The target is a phage protein from Clostridium.

Target sequence: MLDNVFETIVIGSNTEFLDIPEKDFFSNYDRLDIESAQSFAEKYFSMREKNGTPYVKDIKIDNSIHRVKIIVDVYKKKDEDIENSFISMSDEI

Starting antibody Fv, numbered sequentially along each chain: VH: EVQLVESGGGLVKPGGSLRLSCAASGFTFSDYNMHWVRQAPGKGLEWVSSISSRRGTTYYADSVKGRFTISRDNSGNSLFLQMNSLRVEDTAVYYCARETNDYGGGTLSYRLENWGQGTLVTVSS VL: QSVLTQTPSASGTPGQRVTISCSGSRSNIGLYGVYWFQQFPGAAPQLLIYRNDERPSGVPARFSGSKSDTSASLAISGLRSEDEAHYYCAAYDNSLRRTVFGGGTKVTVL

Folding the sequences together gives this model.
């Protein structure tokens, strides 16, 4: 269910964008609200073994392309990983 | 045509119980989140309780938690509200409502689109 | 104590325009589509406006809605005696995870 998530990392900030197909999001959630978006983001970070803890700050839906957008701030454990600024995540399975 | 018909209201003394029913027709009942909303005489609308379609998750206003129980029978197209330990301030018209969602135009909307005509509950000594 | 704040009353003479305000927050009107109900005495609420400014089939064009930031407005143009009713705004609230309502506006036709 995570194969079609697109990530965008904002260089110079702790902000990430998660872009999910509507169908995939709503197969597991009744509504898009902060709680459901937070649940998705936490599962996504856990299953992809991503460094840091995501906190949802905004949610949007792009109905024209049928995508849900979750905007998170990521707080990392004293992590010196400079490569975060270049990460563009796609399904690696 | 979507129709919702409430029943089970009446006069009851404080501390008593009532069970409200809502008969649904004209749509696939099991697909929709359902709500109870009440309106005290001369007052505004107050959300009471809801039950989700997918998981049957129940939600309650703080004023009714522990006293009211929402349930649904999807095979019988019916929504219920069991009201226990009734108080005078529970006096109201109780409406059954269907929630619909809408993602059009980039606007996220969850609205109470269809309402029944209500059933009156009077709690009085 | 409604979550959304509405003007408590509004009035006009036939043919005039009446505007009703509804004030909310980022957790409700700021994130979700606003809808409006019309309620006549002794009757159930009826959907009047949805998704901020859309009208259901059968609702006259003289009813219009708008939203700006965390506030919403309902306008009734060409006011008629049959428009005398209570009007409620509503939206989903992200923090409460439920529908929230305004306190209602009584429109009087003079």
């Amino acid at each position: 269910m995570l194969d079609n998530v697109f990530e965008t990392i904002v260089i110079g900030s702790n902000t990430e964008f998660l872009d999910i197909p509507e169908k995939d999001f709503f197969s597991n959630y009744d509504r898009l609200d902060i709680e459901s978006a937070q649940s998705f983001a936490e599962k996504y970070f856990s299953m992809r073994e991503k460094n840091g803890t995501p906190y949802v700050k905004d949610i949007k839906i792009d109905n024209s392309i049928h995508r849900v957008k979750i905007i998170v701030d990521v707080y990392k454990k004293k992590d010196e990983d400079i490569e975060n600024s270049f990460i563009s995540m796609s399904d690696e399975i | 045509e979507v129709q919702l018909v409430e029943s089970g209201g009446g006069l009851v003394k404080p501390g008593g119980s009532l069970r409200l029913s809502c008969a649904a027709s004209g749509f696939t009942f099991s697909d929709y989140n359902m709500h109870w909303v009440r309106q005290a005489p001369g007052k505004g609308l107050e959300w009471v309780s809801s039950i989700s379609s997918r998981r049957g998750t129940t939600y309650y206003a703080d004023s009714v938690k522990g006293r009211f129980t929402i349930s649904r029978d999807n095979s019988g197209n019916s929504l219920f509200l069991q009201m226990n330990s009734l108080r005078v301030e529970d006096t109201a018209v109780y409406y059954c409502a269907r929630e619909t969602n809408d993602y059009g135009g980039g606007t996220l909307s969850y609205r109470l689109e269809n309402w029944g005509q209500g059933t009156l509950v009077t709690v009085s000594s | 104590q409604s979550v959304l704040t509405q003007t408590p009353s509004a009035s006009g003479t036939p043919g005039q325009r009446v505007t009703i305000s509804c004030s909310g927050s980022r957790s409700n009107i700021g994130l979700y589509g606003v809808y409006w109900f019309q309620q006549f005495p002794g009757a159930a609420p009826q959907l009047l406006i949805y998704r901020n400014d859309e009208r259901p089939s059968g609702v006259p064009a003289r009813f219009s809605g708008s939203k700006s930031d965390t506030s919403a407005s309902l306008a009734i143009s060409g006011l008629r005696s049959e428009d005398e009713a209570h009007y409620y705004c509503a939206a989903y609230d992200n923090s409460l995870r439920r529908t929230v309502f305004g306190g209602g506006t009584k429109v009087t036709v003079l």

All structures and effects described here come from computational prediction, and none has been confirmed by experiment.

## Candidate 1

This candidate carries threonine in place of VH Asn33, leucine in place of VH Thr57, phenylalanine in place of VH Asn101 and valine in place of VH Leu108. It ranks worse than the starting design, which remains the reference.

Of the original residues, only Leu108 in CDR-H3 makes substantial contact, lying against target Leu32 and Ile61. The shorter valine may not reach this hydrophobic patch, but the candidate cannot be placed reliably on the target and no single mutation can be blamed.

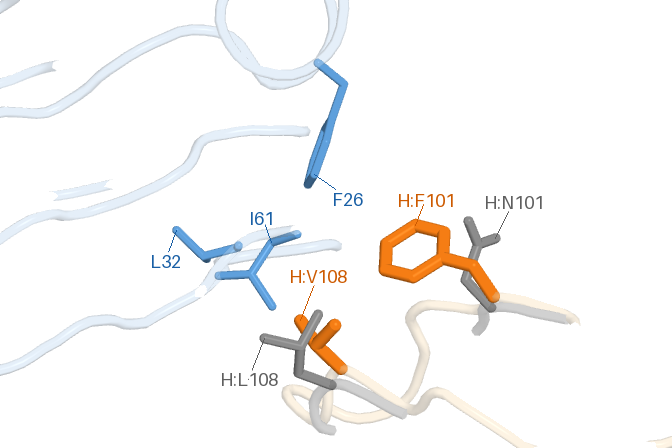
Valine in place of VH Leu108 and phenylalanine in place of VH Asn101 are overlaid on the reference pose near target Phe26, Leu32 and Ile61, with old side chains gray, new ones orange and target residues blue. The close-ups each come from a single predicted structure, whose polar contacts are dashed; the description keeps to bonds found in a majority of the models.

## Candidate 2

With alanine in place of VH Ser52, serine in place of VH Tyr103, tyrosine in place of VL Asn94 and methionine in place of VL Arg97, predicted binding is reduced.

In the reference, Ser52 touches target Asp30 and Tyr103 rests on target Ile61. In CDR-L3, Asn94 hydrogen-bonds to the backbone of target Ile34, and Arg97 forms salt bridges with target Asp33 and Glu35. Disturbing these together may explain why no dependable pose emerges.

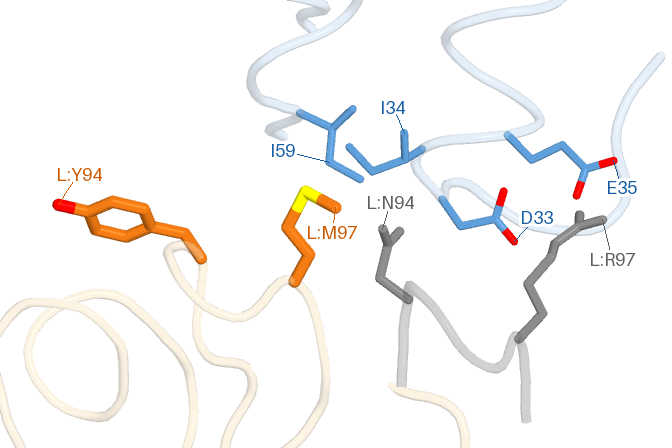
Tyrosine in place of VL Asn94 and methionine in place of VL Arg97 are overlaid on the reference pose beside target Asp33, Ile34 and Glu35.

## Candidate 3

The mutations, all in VH, are phenylalanine in place of Arg55, tryptophan in place of Tyr59, aspartate in place of Gly106 and isoleucine in place of Leu108. The candidate is superior by the score and becomes the reference.

In CDR-H2, Phe55 trades the arginine's hydrogen bond to the backbone of target Asn28 for packing along target Asn28, Tyr29 and Asp30, while Trp59 grazes target Asp30 and Arg31. Ile108 keeps the leucine's contacts and adds target Ile59. Asp106 meets target Ile61, though it sits near the like charge of target Asp62. Broader packing plausibly drives the gain, but the contributions cannot be separated.

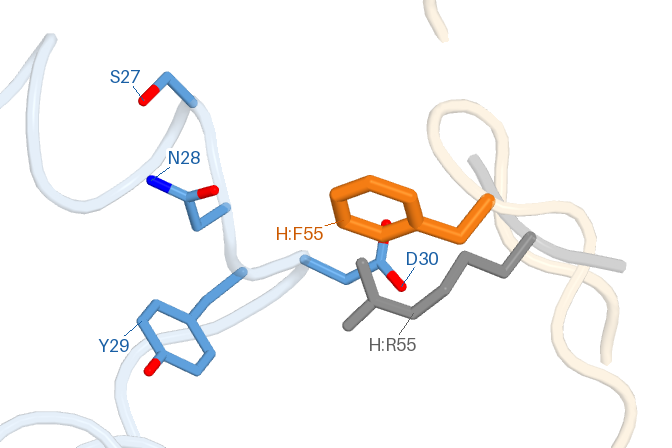
Phenylalanine in place of VH Arg55 is shown with target Ser27, Asn28, Tyr29 and Asp30.

## Candidate 4

Here VH has asparagine in place of Arg54, serine in place of Thr57, glutamate in place of Asp106 and histidine in place of Tyr110. Predicted affinity falls sharply.

In the reference, Arg54 hydrogen-bonds to the backbone of target Phe26. Tyr110, in CDR-H3, lies against target Arg31 and bonds to the backbone of target Leu32. Shorter replacements may miss these partners, although the modelled complex is too uncertain to confirm this.

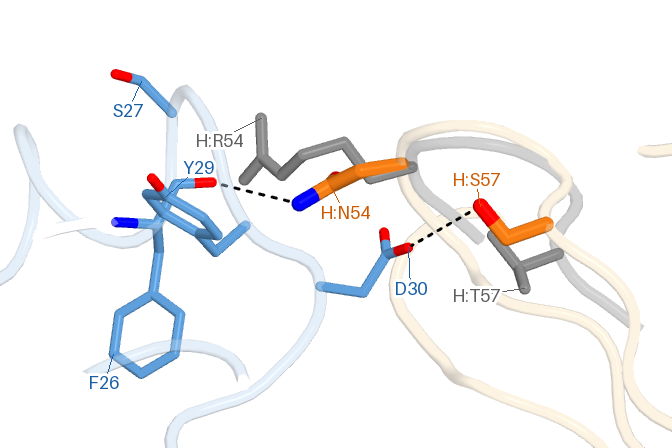
Asparagine in place of VH Arg54 and serine in place of VH Thr57 are shown near target Phe26, Ser27, Tyr29 and Asp30.

## Candidate 5

Serine in place of VL Asn94, on its own, is predicted to weaken binding greatly.

The asparagine both packs against target Ile34 and hydrogen-bonds to its backbone. With serine there is no reliable pose, which suggests that the smaller residue cannot hold this contact among the present neighbouring side chains.

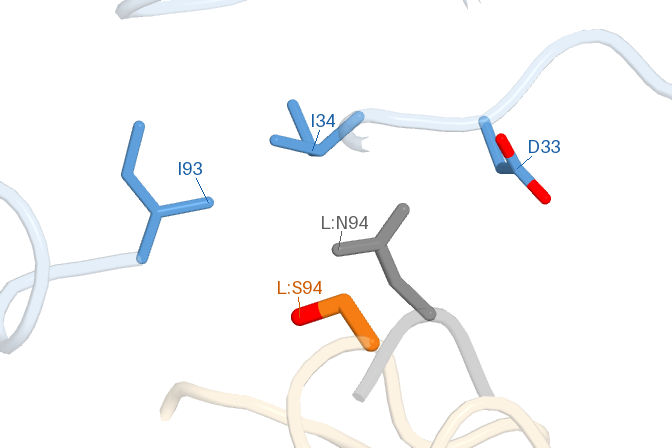
Serine in place of VL Asn94 is shown near target Asp33 and Ile34.

## Candidate 6

The only mutation is glycine in place of VH Tyr110, and the candidate ranks far worse.

Glycine removes both the ring that lies against target Arg31 and the hydroxyl that can bond to the backbone of target Leu32. It also makes the loop more flexible. The antibody no longer docks convincingly, pointing to Tyr110 as an anchor.

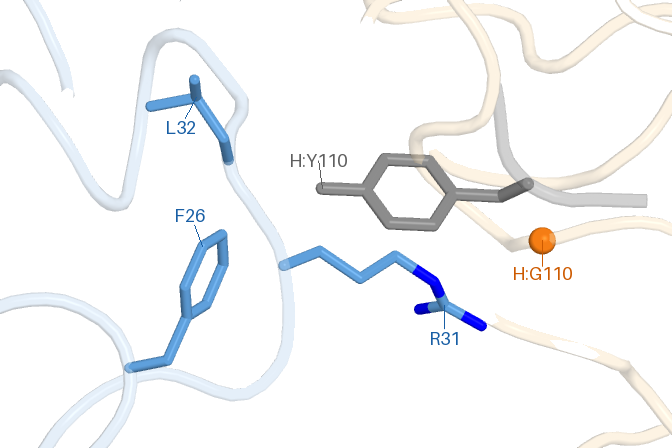
Glycine in place of VH Tyr110 is overlaid on the reference pose beside target Phe26, Arg31 and Leu32.

## Candidate 7

This candidate puts arginine in place of VH Ser52, lysine in place of VH Arg54, arginine in place of VH Phe55 and methionine in place of VH Ile108. It is markedly inferior by the score.

The reference's small Ser52 hydrogen-bonds to target Asp30, with Phe55 covering the same loop. Arginine could complement the aspartate's charge but may be too bulky here. The packing of Phe55 and Ile108 is also at stake, and the unresolved pose leaves the cause open.

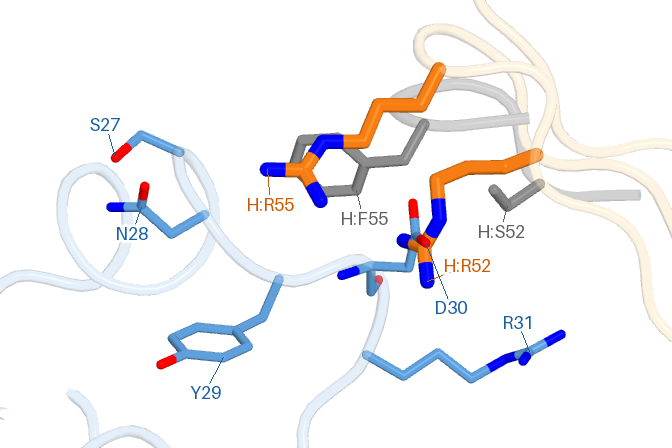
Arginine in place of both VH Phe55 and VH Ser52 is overlaid on the reference pose along target Ser27 to Arg31.

## Candidate 8

With glutamate in place of VH Arg111, predicted binding is improved, and the mutation enters the reference.

Neither residue at this CDR-H3 position contacts the target steadily. Elsewhere, VH Trp59 settles against target Asp30, VH Asp102 hydrogen-bonds to target Asn63 and VH Ile108 reaches target Lys60, while VH Tyr103 leaves target Asn63. The charge reversal probably acts indirectly, perhaps through the shape of the loop.

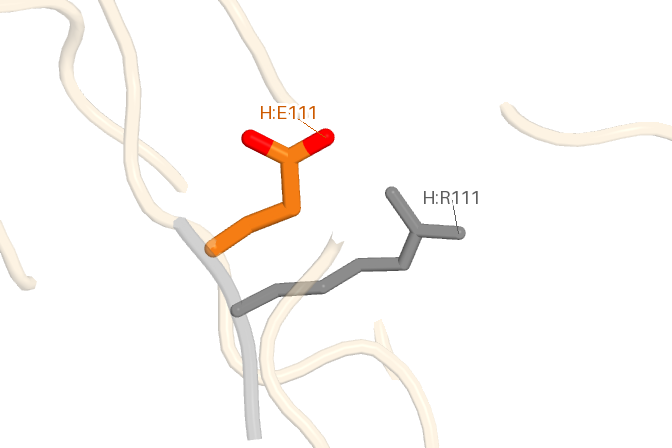
Glutamate in place of VH Arg111 is shown, with no target residue close enough to be drawn.

## Candidate 9

Threonine in place of VH Ser52, tyrosine in place of VH Phe55, phenylalanine in place of VH Tyr103 and arginine in place of VL Leu31 together rank worse.

Thr52 preserves the bond to target Asp30. Phe103 adds target Phe26 and Asn63 to its contacts, and VL Arg31 forms a salt bridge with target Asp58. However, Tyr55 bonds to the backbone of target Ser27 and Asn28 and gives up target Tyr29 and Asp30. VH Trp59 also leaves target Asp30, and VH Asp102 loses its bond to target Asn63. These losses may outweigh the new polar contacts.

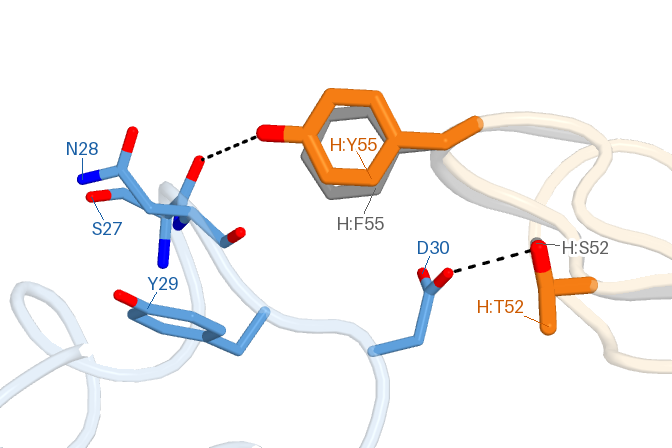
Tyrosine in place of VH Phe55 and threonine in place of VH Ser52 are shown beside target Ser27 to Asp30, with the reference overlaid on the new pose.

## Candidate 10

When leucine is put in place of VH Glu99, predicted affinity falls steeply.

This CDR-H3 glutamate forms a salt bridge with target Arg31. Leucine is similar in size but cannot balance the arginine's charge, a likely reason that no trustworthy pose is found.

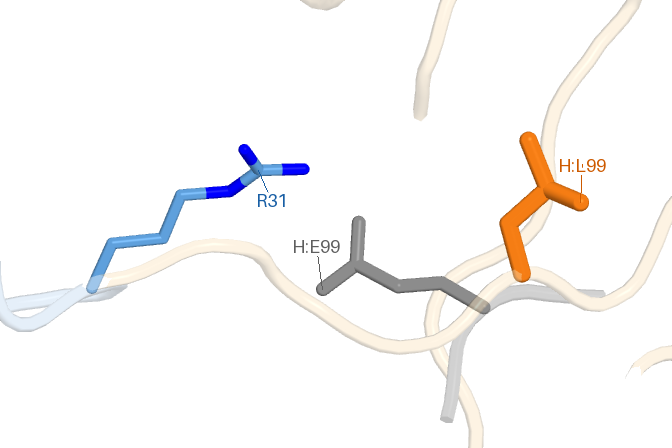
Leucine in place of VH Glu99 is overlaid on the reference pose next to target Arg31.

## Candidate 11

In VH, tryptophan in place of both Arg54 and Phe55 is combined with aspartate in place of Glu99 and asparagine in place of Tyr110. The set is predicted to weaken binding substantially.

Adjacent tryptophans may crowd the target stretch from Phe26 to Asp30. Aspartate keeps the charge facing target Arg31 but shortens its reach, and asparagine lacks the ring of Tyr110. Any of these could account for the uncertain placement.

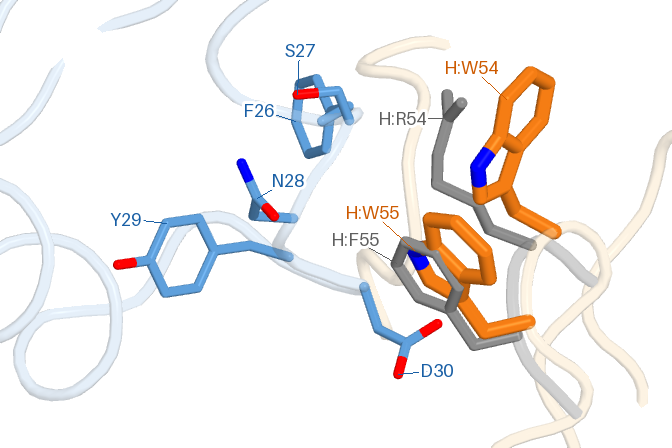
Tryptophan in place of both VH Phe55 and VH Arg54 is overlaid on the reference pose along target Phe26 to Asp30.

## Candidate 12

The mutations are aspartate in place of VH Asn101, methionine in place of VL Tyr32, and serine in place of both VL Asn94 and VL Arg97. The candidate ranks far better and becomes the reference.

The pose shifts. In CDR-L1, Met32 leaves the tyrosine's partner, target Asp33, for the hydrophobic target Leu32 and Ile61. Ser94 makes a backbone-to-backbone hydrogen bond with target Ile34 and packs against target Ile59. Ser97 replaces the arginine's salt bridges with a hydrogen bond to target Asp33. VH Ile108 moves off target Leu32 and gains target Glu22, while position 101 stays out of steady contact.

Ser94 was unfavorable alone in candidate 5, so its effect evidently depends on the accompanying mutations. The smaller side chains may together let VL seat differently.

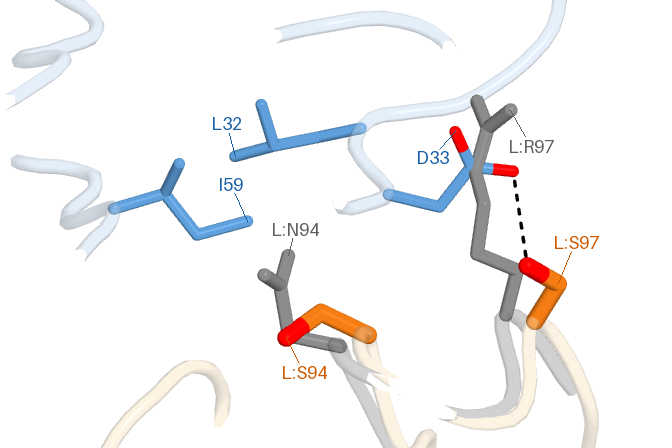
Serine in place of both VL Asn94 and VL Arg97 is shown near target Leu32, Asp33 and Ile59, with the previous reference overlaid on the new pose.

## Candidate 13

With aspartate in place of VH Tyr110, predicted binding is greatly reduced.

In the shifted pose, the tyrosine still engages target Arg31 and the backbone of target Leu32. Aspartate yields no credible complex despite the nearby positive charge. As with glycine, the missing ring and hydroxyl are the likely cause.

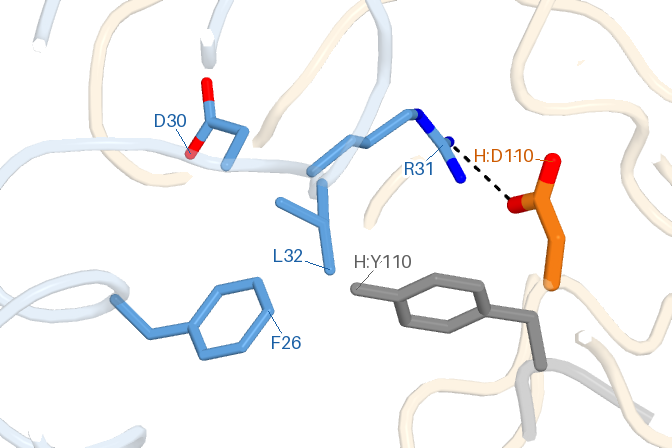
Aspartate in place of VH Tyr110 is shown near target Phe26, Asp30, Arg31 and Leu32.

## Candidate 14

This candidate alters VH with glutamate in place of His35, tryptophan in place of Glu99, threonine in place of Asp106 and asparagine in place of Ile108. It is far inferior by the score.

Tryptophan removes the salt bridge to target Arg31. Asparagine puts a polar group where Ile108 packs against target Glu22, Phe26 and Ile61. His35 and Asp106 make only marginal contact in the reference. Without a dependable pose, these effects cannot be apportioned.

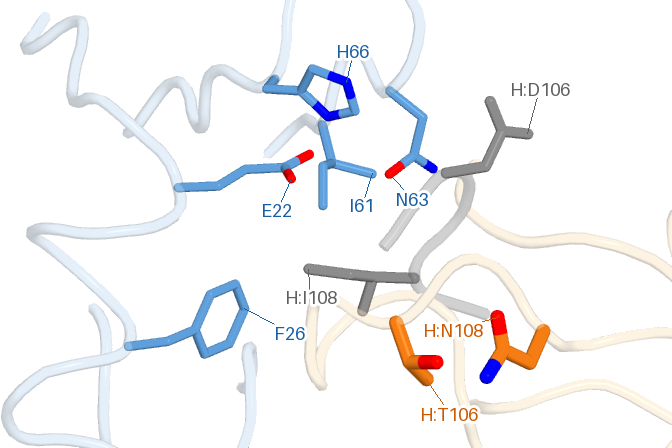
Asparagine in place of VH Ile108 and threonine in place of VH Asp106 are overlaid on the reference pose near target Glu22, Phe26, Ile61 and Asn63.

## Candidate 15

Alanine in place of VL Leu31 is predicted to weaken binding considerably.

This CDR-L1 leucine now lies against target Ile59 and Lys60. Alanine makes no lasting contact, and the adjacent VL Met32 loses target Leu32. The leucine's bulk therefore appears to support its neighbour's packing as well as its own.

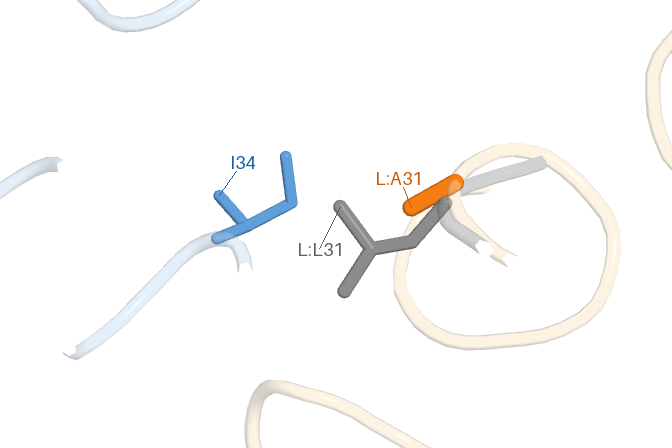
Alanine in place of VL Leu31 is shown near target Ile34, with the reference overlaid on the new pose.

## Candidate 16

With leucine in place of VH Phe55, tyrosine in place of VL Arg26, lysine in place of VL Tyr92 and aspartate in place of VL Ser97, predicted affinity falls a long way.

The set removes the ring over target Asn28 to Asp30, the salt bridge from Arg26 to target Asp58, and the tyrosine that engages target Arg31 and Leu32. It could also place lysine near target Arg31 and aspartate near target Asp33. Such repulsion is only an inference, since the pose is unreliable.

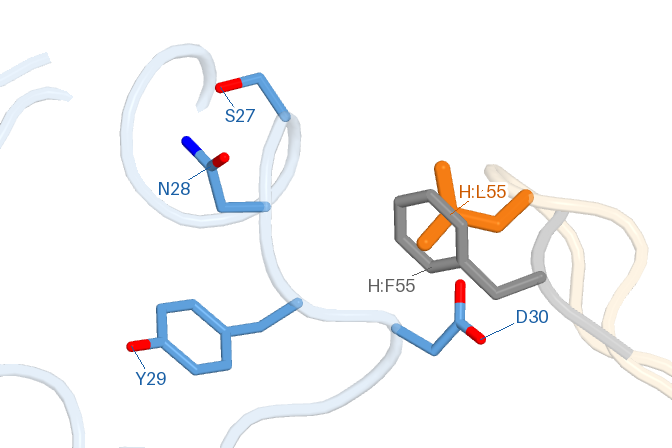
Leucine in place of VH Phe55 is shown with target Ser27 to Asp30.

## Candidate 17

Glutamate in place of VH His35, this time alone, ranks far worse.

The CDR-H1 histidine only brushes target Arg31, whereas glutamate forms a salt bridge with it. VH Tyr103 gains target Phe26 and VL Tyr92 gains target Asp33. In exchange, VH Trp59 leaves target Asp30, and VH Thr107 and Ile108 lose target Asn63. Because VH Glu99 already pairs with the arginine, another acid may add little while unsettling the fit.

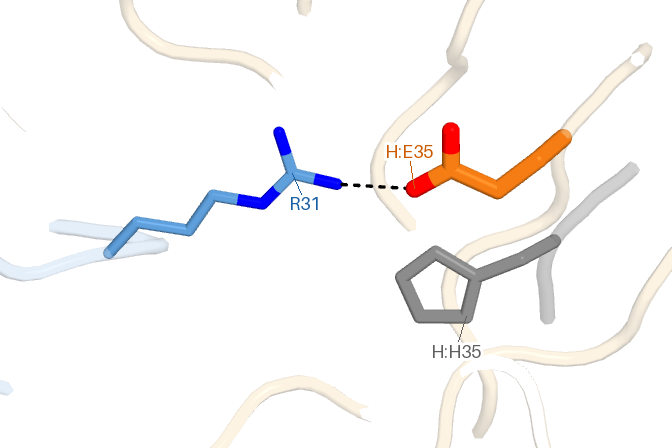
Glutamate in place of VH His35 is shown with target Arg31.

## Candidate 18

Serine in place of VH Asp31 accompanies three reversions: tyrosine in place of VH Trp59, glycine in place of VH Asp106 and asparagine in place of VL Ser94. Predicted binding is much reduced.

Tyr59 keeps target Arg31 but loses target Asp30. Asn94 retains the backbone bond to target Ile34 but packs against target Asp33 instead of Ile59, and VL Met32 loses target Leu32. VH positions 31 and 106 make little or no contact either way. Reduced packing is a plausible cause, though no mutation is isolated.

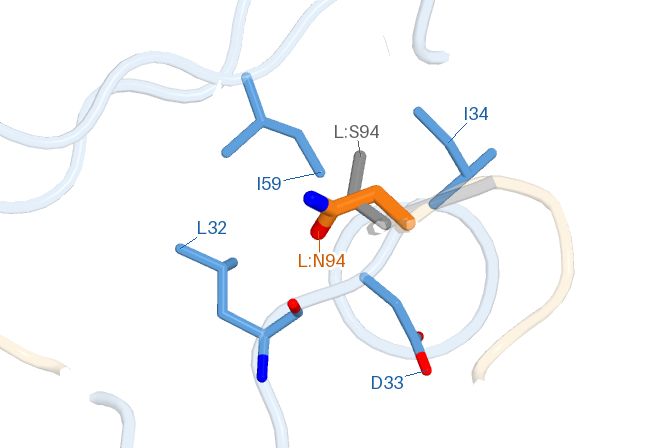
Asparagine in place of VL Ser94 is shown with target Leu32, Asp33, Ile34 and Ile59.

## Final design and target preferences

Candidate 12 is the best design overall, combining its own mutations with those of candidates 3 and 8. It ranks far better than the start, and its interface is predicted with confidence.

Final sequence: VH: EVQLVESGGGLVKPGGSLRLSCAASGFTFSDYNMHWVRQAPGKGLEWVSSISSRFGTTWYADSVKGRFTISRDNSGNSLFLQMNSLRVEDTAVYYCARETDDYGGDTISYELENWGQGTLVTVSS VL: QSVLTQTPSASGTPGQRVTISCSGSRSNIGLMGVYWFQQFPGAAPQLLIYRNDERPSGVPARFSGSKSDTSASLAISGLRSEDEAHYYCAAYDSSLSRTVFGGGTKVTVL

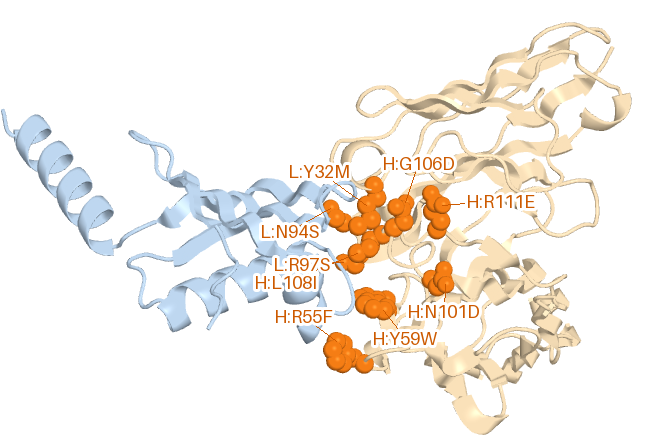
The final complex is shown with the target pale blue, the binder pale orange and the side chains that differ from the start as orange spheres.

Around target Arg31 and Leu32, the predictions favor glutamate at VH 99 for the salt bridge and tyrosine at VH 110 for packing and a backbone hydrogen bond. Over the hydrophobic target residues Phe26, Leu32, Ile59 and Ile61, they favor sizeable nonpolar side chains: VL Leu31, VL Met32 and VH Ile108.

Along the target stretch from Phe26 to Asp30, the favored arrangement has aromatic VH Phe55 and Trp59, small hydroxyl-bearing VH Ser52 and Thr57, and VH Arg54. VL Tyr92 adds to the cover of target Arg31 and Leu32, VL Ser94 and Ser97 meet target Ile34 and Asp33, and VL Arg26 pairs with target Asp58. Support for these comes mostly from combined mutations and modelled contacts. VH Glu111 is favored without steady contact.

The predictions disfavor removing the charge at VH 99, replacing the tyrosine at VH 110, shrinking VL Leu31, adding an acid at VH 35 and introducing VL Ser94 without its accompanying mutations. New salt bridges that come at the expense of existing packing also rank poorly.